The target is a carrier domain-containing protein from Chitinophagaceae.

Target sequence: MEKTISYTEVIKGYILRCAGLMELDENTDIFESGIVNSLFIIQLMTFLERDFKIKITMEDLDISNFKSVKTIASFVTRKVSRVN

Starting minibinder sequence: QNAFQIDFPAILQRFQEAADKVDDAKIDKAIKKLKQFEVLLKEAKKEVKDMMKDDEEYKEAYDAIDQFFDFVGEIRKKLIKKRKKKKKKKKQ

Co-folded model of the target and the binder:
């Protein structure tokens, strides 16, 4: 709950570190643009579960959930509000 | 630093539980999502395998991804069998 405001910044920071970038638009498709690869999506799922204490399920396996900082933050918000 | 530390045990358990409870109306969609995820895991496995040739530290990540790929494949096959049984019953 208290982390809702900072979800975007935490997720953005993670992606910037992994991709070696200094900046990233929240709406940029990180997979289509080539900024990240398939291995990153796997690592991202682990990071999100650990950092936001959420549980990713088989129903969450829609790559559109993970395509940008904005959609990832929205996904986390939905999971935190439902599971925690 | 090495960003490829992957820990799947909790995710795998939840996927197995979800597969046991999958709604009949959602089974086709679940199979499709698992198939798409298998492709993603296959590509990730290739990427880590290349890294492992230069750095043995990636072996743990490779093994984890390989296990996950196999597990997701087994879940998909289980759901396909479940779908076949229900279609067979419906015809009877």
């Amino acid at each position: 709950m208290e982390k809702t405001i900072s979800y975007t910044e935490v997720i953005k920071g993670y992606i910037l570190r992994c991709a070696g970038l200094m900046e990233l638009d929240e709406n940029t498709d990180i997979f289509e643009s080539g900024i990240v690869n398939s291995l990153f999506i796997i690592q991202l799922m682990t990071f999100l579960e650990r950092d936001f204490k959420i549980k990713i399920t088989m129903e969450d396996l829609d790559i559109s959930n993970f395509k940008s900082v904005k959609t990832i933050a929205s996904f986390v918000t939905r999971k935190v509000s439902r599971v925690n | 630093q090495n960003a490829f530390q992957i820990d799947f045990p909790a995710i795998l358990q939840r996927f197995q539980e979800a597969a046991d409870k999958v709604d009949d109306a959602k089974i086709d969609k679940a199979i499709k999502k698992l198939k798409q995820f298998e492709v993603l895991l296959k590509e990730a496995k290739k990427e880590v395998k290349d890294m492992m040739k230069d750095d043995e530290e990636y072996k743990e990540a490779y093994d984890a991804i390989d296990q996950f790929f196999d597990f997701v494949g087994e879940i998909r096959k289980k759901l396909i069998k479940k779908r076949k049984k229900k279609k067979k019953k419906k015809k009877q």

All structures and effects on binding described here are computed, and none is measured by experiment.

## Mutant 1

The binder mutant carrying isoleucine 6 to valine and phenylalanine 15 to leucine is predicted to bind about as well as the starting design, which remains the incumbent (the best design so far). Val6 only grazes target Ile42, against which Ile6 packs. Leu15 gives up target Thr57 but keeps Met58 and Leu61, suggesting that this hydrophobic patch does not require an aromatic ring.

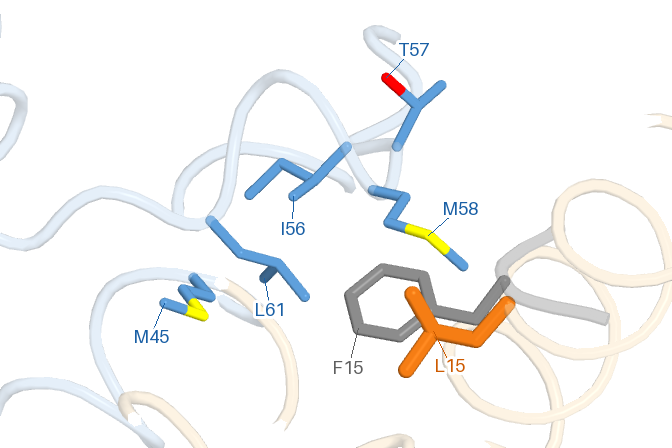
Phenylalanine 15 to leucine beside target Thr57, Met58 and Leu61, with the old side chain gray, the new one orange and target residues blue. The close-ups each come from a single predicted structure, whose polar contacts are dashed; the text follows the consensus of the predictions, so the two can differ.

## Mutant 2

With isoleucine 6 to threonine, glutamate 47 to leucine and leucine 79 to tryptophan introduced, predicted affinity falls steeply. No reliable pose emerges, and the mutant is dropped. In the incumbent, Ile6 and Leu79 rest on target Ile42 and Met58, while Glu47 hydrogen-bonds to target Asn37 and the Leu39 backbone. A leucine side chain cannot make such bonds, although any of the substitutions could be responsible.

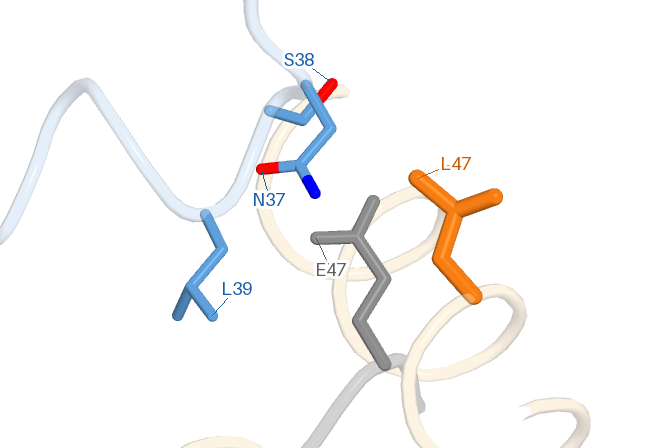
Glutamate 47 to leucine beside target Asn37, Ser38 and Leu39.

## Mutant 3

In the modelled complex, the methionine 51 to leucine mutant binds about as favorably as the incumbent, which stays. Met51 packs against target Leu39, whereas the shorter leucine scarcely reaches it. This contact probably contributes little.

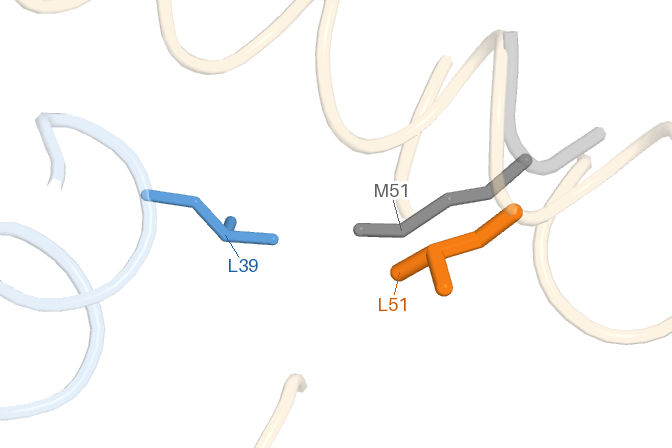
Methionine 51 to leucine beside target Leu39.

## Mutant 4

Combining phenylalanine 8 to glutamate, arginine 14 to methionine and alanine 30 to isoleucine is likely a major setback. The mutant has no dependable pose and is discarded. In the incumbent, Phe8 and Ala30 make little or no target contact, but Arg14 forms a salt bridge with target Glu49, lies against Lys55 and hydrogen-bonds to the Ile56 backbone. Losing its charge and hydrogen-bond donors is a plausible cause, though not an isolated one.

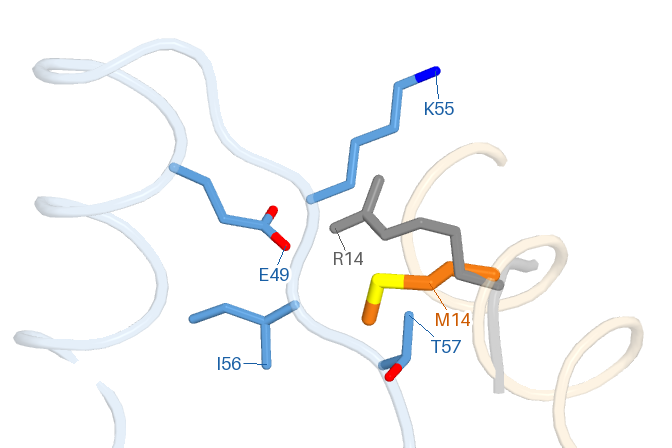
Arginine 14 to methionine, overlaid on the earlier pose, near target Glu49, Lys55, Ile56 and Thr57.

## Mutant 5

The glutamate 43 to asparagine mutant behaves as an improved binder in the prediction and becomes the incumbent. Both side chains, on the binder's second helix, only brush target Ser38. Nearby, binder Glu47 gains packing and a backbone hydrogen bond with that serine, while Ile6 slips off target Ile42. Removing a neighboring negative charge may help Glu47 settle.

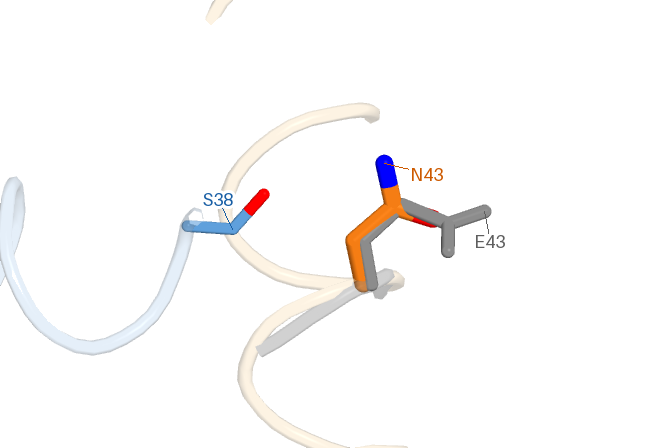
Glutamate 43 to asparagine beside target Ser38.

## Mutant 6

With alanine 30 to asparagine and lysine 33 to isoleucine introduced, computed affinity rises, and both are carried forward. Asn30 packs against target Met58, which alanine hardly reaches. Ile33 keeps the lysine's contact with target Leu61 and trades a hydrogen bond to the Glu59 backbone for packing on Asp62. Binder Leu79 also settles on Met58, while Ile11 leaves target Glu49. Fuller coverage around target Met58 and Leu61 may explain the pair's gain.

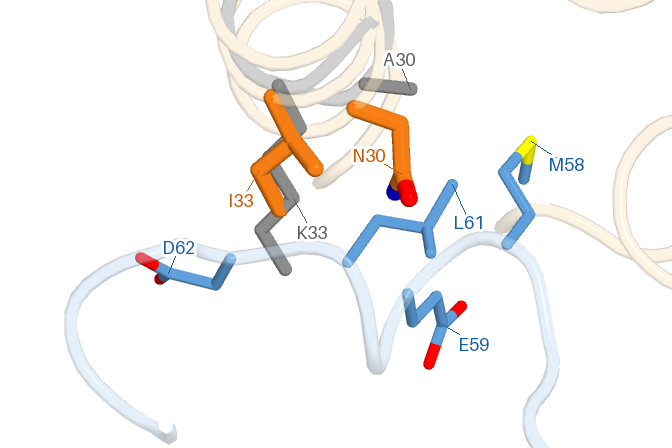
Lysine 33 to isoleucine and alanine 30 to asparagine near target Met58, Glu59, Leu61 and Asp62.

## Mutant 7

The mutant with alanine 19 to leucine, glutamate 47 to lysine and methionine 51 to phenylalanine is modelled as binding far less favorably than the incumbent. It yields no trustworthy pose and is set aside. Lysine cannot accept the hydrogen bonds that Glu47 likely receives from target Asn37, Ser38 and Leu39. Added bulk at positions 19 and 51, beside target Met58 and Leu39 respectively, may also contribute.

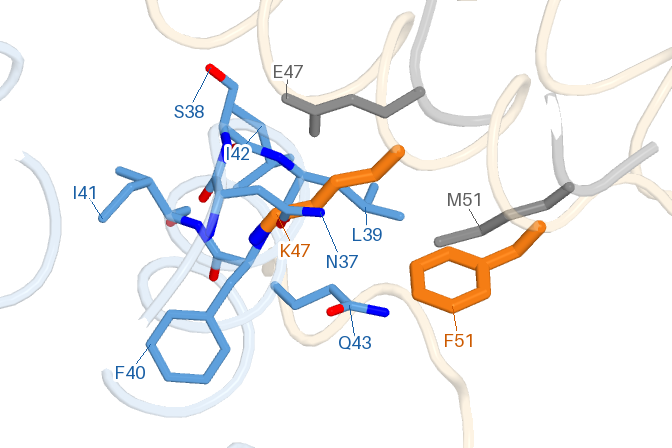
Glutamate 47 to lysine and methionine 51 to phenylalanine, overlaid on the earlier pose, near target Asn37 through Gln43.

## Mutant 8

Lysine 42 to arginine is likely neutral for binding, and the incumbent stands. Neither side chain contacts the target consistently, and the positive charge is conserved.

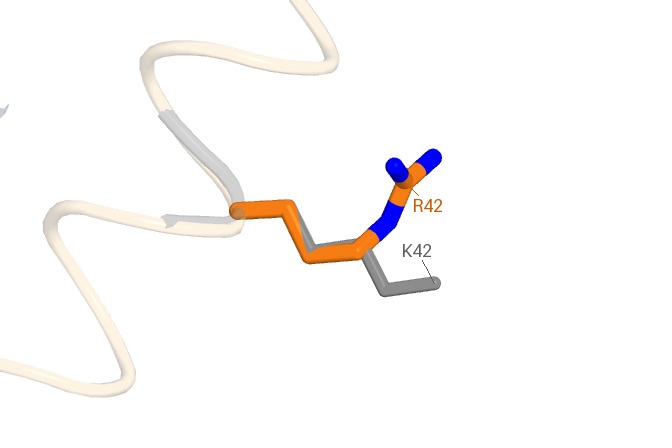
Lysine 42 to arginine, with no target residue close enough to draw.

## Mutant 9

The mutant carrying leucine 34 to isoleucine and valine 48 to arginine is predicted to be a severely compromised binder and is not kept. Ile34 still packs against target Met58, but Arg48 loses the valine's contact with target Leu39. Binder Glu47 also loses its hydrogen bond to target Asn37, and Leu40 leaves target Phe31 and Ile42. New contacts from binder Phe8, Phe37 and Ile65 evidently do not compensate. A charge beside the nonpolar Leu39 is the likelier cause, though it is not tested alone.

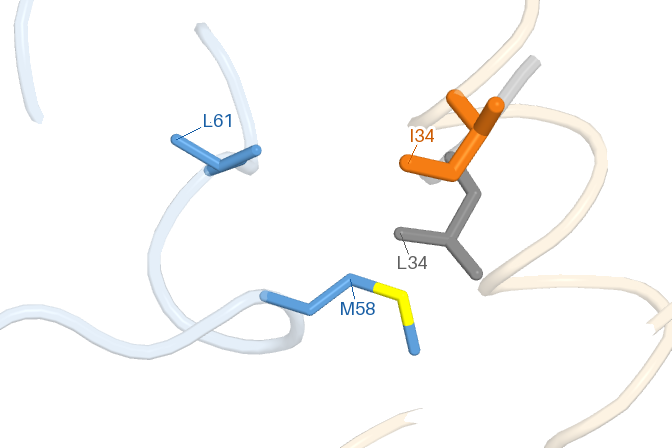
Leucine 34 to isoleucine beside target Met58 and Leu61.

## Mutant 10

With glutamine 1 to asparagine introduced, predicted affinity holds steady, so the incumbent is retained. This terminal residue has no lasting target contact in either form.

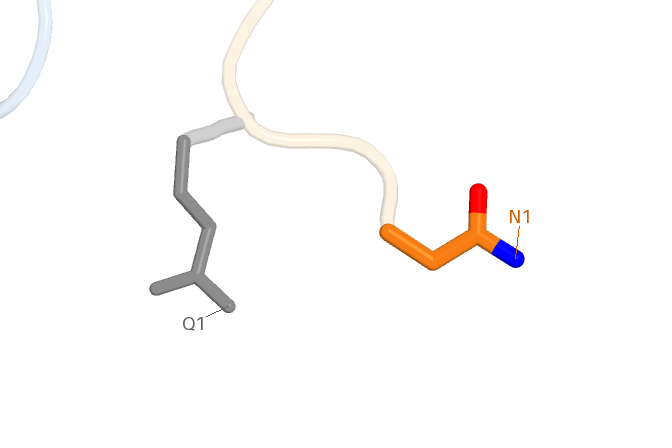
Glutamine 1 to asparagine, with the old binder overlaid on the new pose and no target residue close enough to draw.

## Mutant 11

In the model, the leucine 40 to valine mutant binds about as favorably as the incumbent and does not replace it. Valine keeps target Ser38 and Ile41, loses Phe31 and Ile42, and picks up Ile63, while binder Asn30 gains target Glu59. The site appears to accommodate either aliphatic side chain.

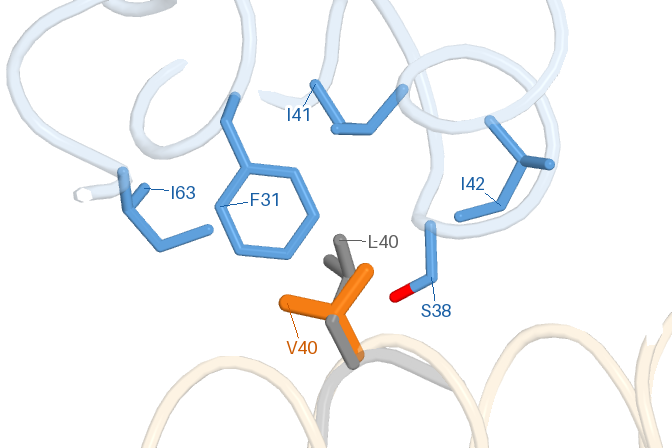
Leucine 40 to valine among target Phe31, Ser38, Ile41, Ile42 and Ile63.

## Mutant 12

Phenylalanine 37 to tyrosine is likely a setback and is not adopted. Phe37 sits against target Ile42, Met45 and Leu61. Tyrosine exchanges Ile42 for Ile41 and Ile63 and hydrogen-bonds to the Leu61 backbone, but the pose shifts. Binder Ile6 and Ile11 gain contacts, while Arg14, Phe15 and Leu40 lose target Lys55, Thr57 and Phe31, respectively. Accommodating a hydroxyl in this nonpolar site apparently costs more than the new bond returns.

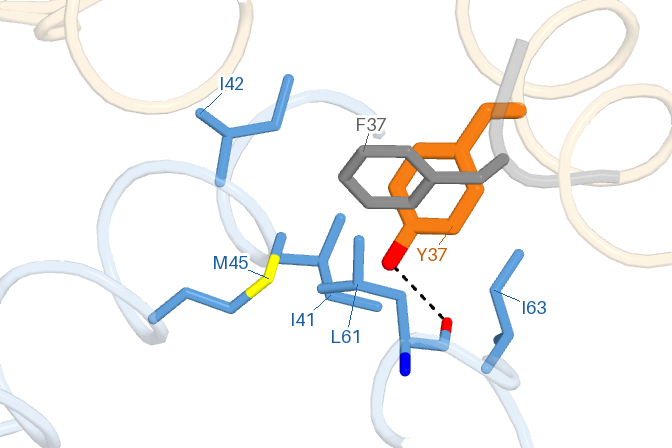
Phenylalanine 37 to tyrosine among target Ile41, Ile42, Met45, Leu61 and Ile63.

## Mutant 13

The mutant with asparagine 2 to glycine, leucine 34 to arginine and alanine 44 to serine is computed to be a much poorer binder. Its pose is uncertain, and it is discarded. In the incumbent, Asn2 has no regular target partner, Leu34 lies on target Met58, and Ala44 fits against target Ser38 and Leu39. Putting charge and polarity into these packed sites probably hurts, but the effects cannot be separated.

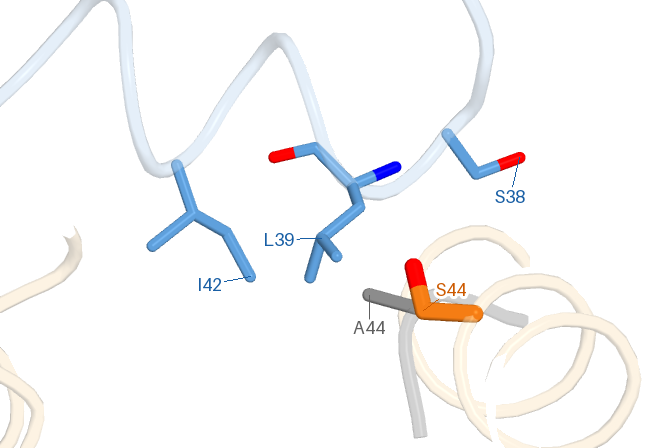
Alanine 44 to serine beside target Ser38, Leu39 and Ile42.

## Mutant 14

With alanine 3 to isoleucine introduced, modelled affinity is essentially unchanged, and the incumbent remains. The larger side chain, in the binder's N-terminal loop, packs against target Gln43, which alanine only skims. Binder Leu40 meanwhile loses target Phe31, possibly offsetting any benefit.

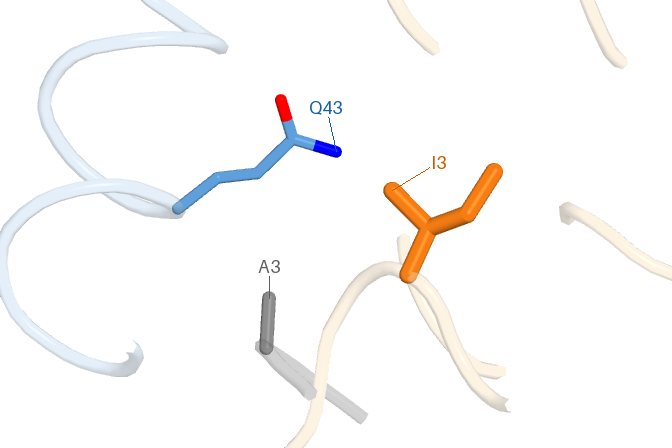
Alanine 3 to isoleucine beside target Gln43, with the old binder overlaid on the new pose.

## Mutant 15

The mutant combining phenylalanine 15 to arginine, glutamate 47 to lysine and valine 48 to alanine is predicted to bind far less favorably than the incumbent. No credible pose is found, and it is dropped. Each substitution could do harm: Arg15 brings charge to the site facing target Met58 and Leu61, Lys47 replaces the hydrogen-bonding carboxylate, and Ala48 offers less surface to target Leu39.

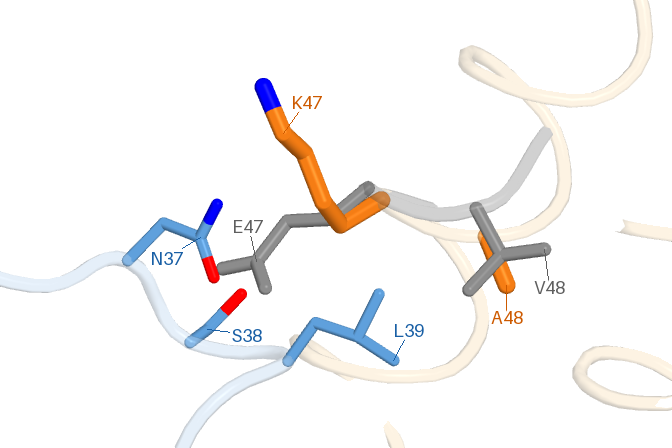
Glutamate 47 to lysine and valine 48 to alanine near target Asn37, Ser38 and Leu39.

## Mutant 16

Together, glutamine 36 to methionine, asparagine 43 to methionine and glutamate 47 to arginine are likely a large setback. The mutant cannot be placed with confidence and is not kept. In the incumbent, Gln36 and Asn43 lie only lightly against target Ile63 and Ser38, respectively. Suspicion therefore falls on reversing the charge of the closely engaged Glu47, although again other substitutions accompany it.

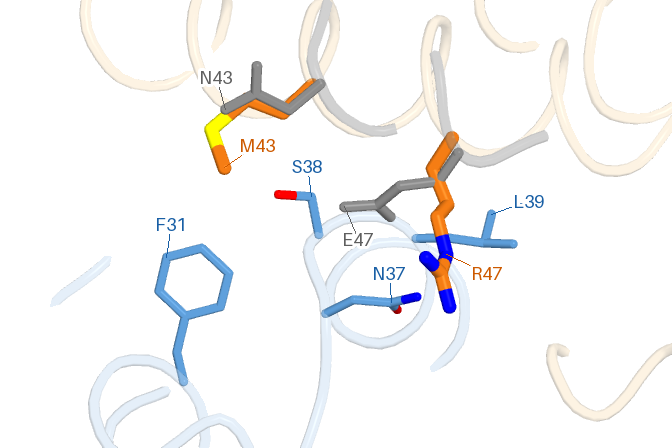
Glutamate 47 to arginine and asparagine 43 to methionine, overlaid on the earlier pose, near target Phe31, Asn37, Ser38 and Leu39.

## Mutant 17

The mutant with phenylalanine 15 to methionine and asparagine 30 to threonine is predicted to be roughly equivalent to the incumbent, which stays. Met15 keeps target Met58 and Leu61 but not Thr57, and Thr30 preserves the contact with Met58. Binder Phe8 and Ile11 gain target Ile42 and Glu49, respectively, while Ala18 and Leu79 leave Met58. These exchanges seem to balance.

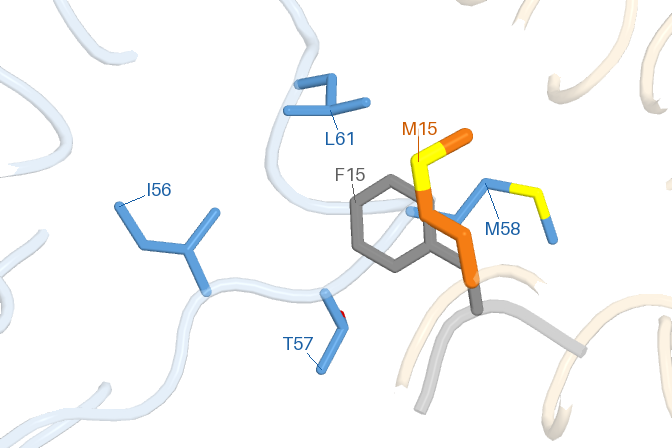
Phenylalanine 15 to methionine beside target Ile56, Thr57, Met58 and Leu61.

## Mutant 18

With isoleucine 6 to leucine, phenylalanine 15 to leucine and lysine 42 to arginine introduced, predicted affinity rises, and this mutant becomes the incumbent. Leu6 packs against target Gln43, whereas Ile6 only grazes Thr46. Leu15 holds target Met58 and Leu61 without Thr57, and Arg42 stays clear of the target. Binder Phe8, Ile11 and Val22 gain target Ile42, Glu49 and Met58, respectively. Because Leu15 and Arg42 appear in earlier neutral mutants, Leu6 is a plausible contributor, but the gain may need the combination.

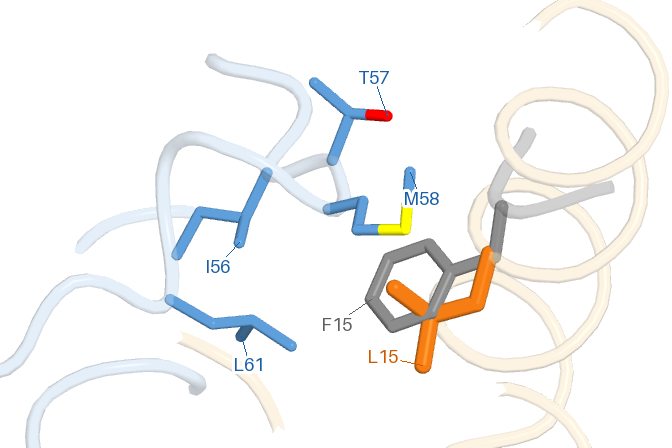
Phenylalanine 15 to leucine beside target Ile56, Thr57, Met58 and Leu61.

## Mutant 19

In the modelled complex, the mutant with alanine 19 to leucine and glutamate 47 to aspartate binds less favorably than the incumbent and is not adopted. Leu19, like alanine, hardly meets target Met58. Asp47 still touches target Asn37 but loses the glutamate's hydrogen bonds to Asn37, Ser38 and Leu39. Binder Leu40 and Leu79 also leave target Phe31 and Met58, respectively. Aspartate keeps the charge yet may be too short, though an effect of Leu19 is not excluded.

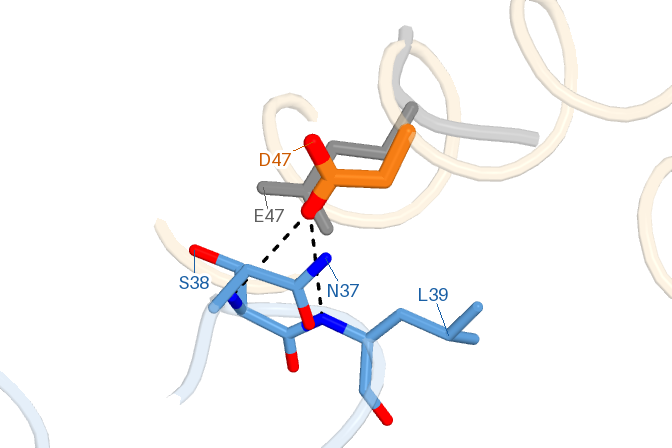
Glutamate 47 to aspartate beside target Asn37, Ser38 and Leu39.

## Final design and interface preferences

The best design overall is mutant 18, which carries Leu6, Leu15, Asn30, Ile33, Arg42 and Asn43. It has a confidently modelled interface and is predicted to bind far better than the starting design.

Final sequence: QNAFQLDFPAILQRLQEAADKVDDAKIDKNIKILKQFEVLLRNAKKEVKDMMKDDEEYKEAYDAIDQFFDFVGEIRKKLIKKRKKKKKKKKQ

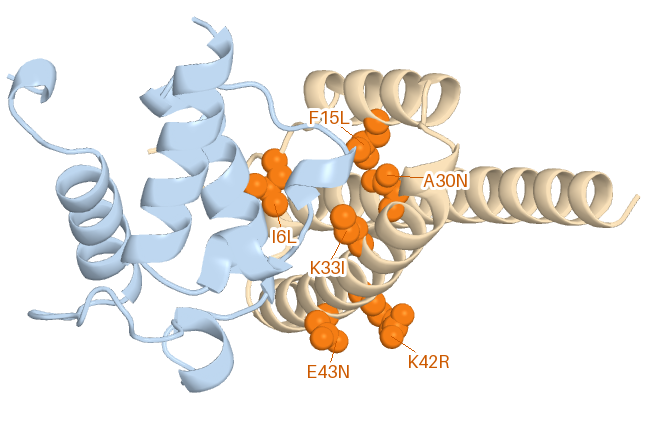
The final complex, with the target pale blue, the binder pale orange and side chains that differ from the start as orange spheres.

The predictions favor a hydrophobic binder face flanked by polar anchors. Binder Phe37, Leu40 and Leu41 cover the surface around target Ile42, with phenylalanine preferred to tyrosine at 37 and valine tolerated at 40. Binder positions 15, 30, 33 and 34 surround target Met58 and Leu61. Leucine, methionine or phenylalanine suits 15, leucine or another nonpolar residue probably suits 34, and Asn30 with Ile33 is favored as a pair. Small Ala44 and nonpolar Val48 meet target Leu39, while Leu6 lies on target Gln43.

One anchor is binder Glu47, whose length and carboxylate appear suited to target Asn37 and the Ser38 and Leu39 backbone, with asparagine favored over glutamate at nearby binder position 43. The other is binder Arg14, paired with target Glu49. Every mutant that replaces either anchor is predicted to bind worse, as is every mutant with arginine at 15, 34 or 48, although all of these carry other substitutions. The predictions thus favor keeping both anchors and avoiding added charge or polarity in the hydrophobic core of the interface.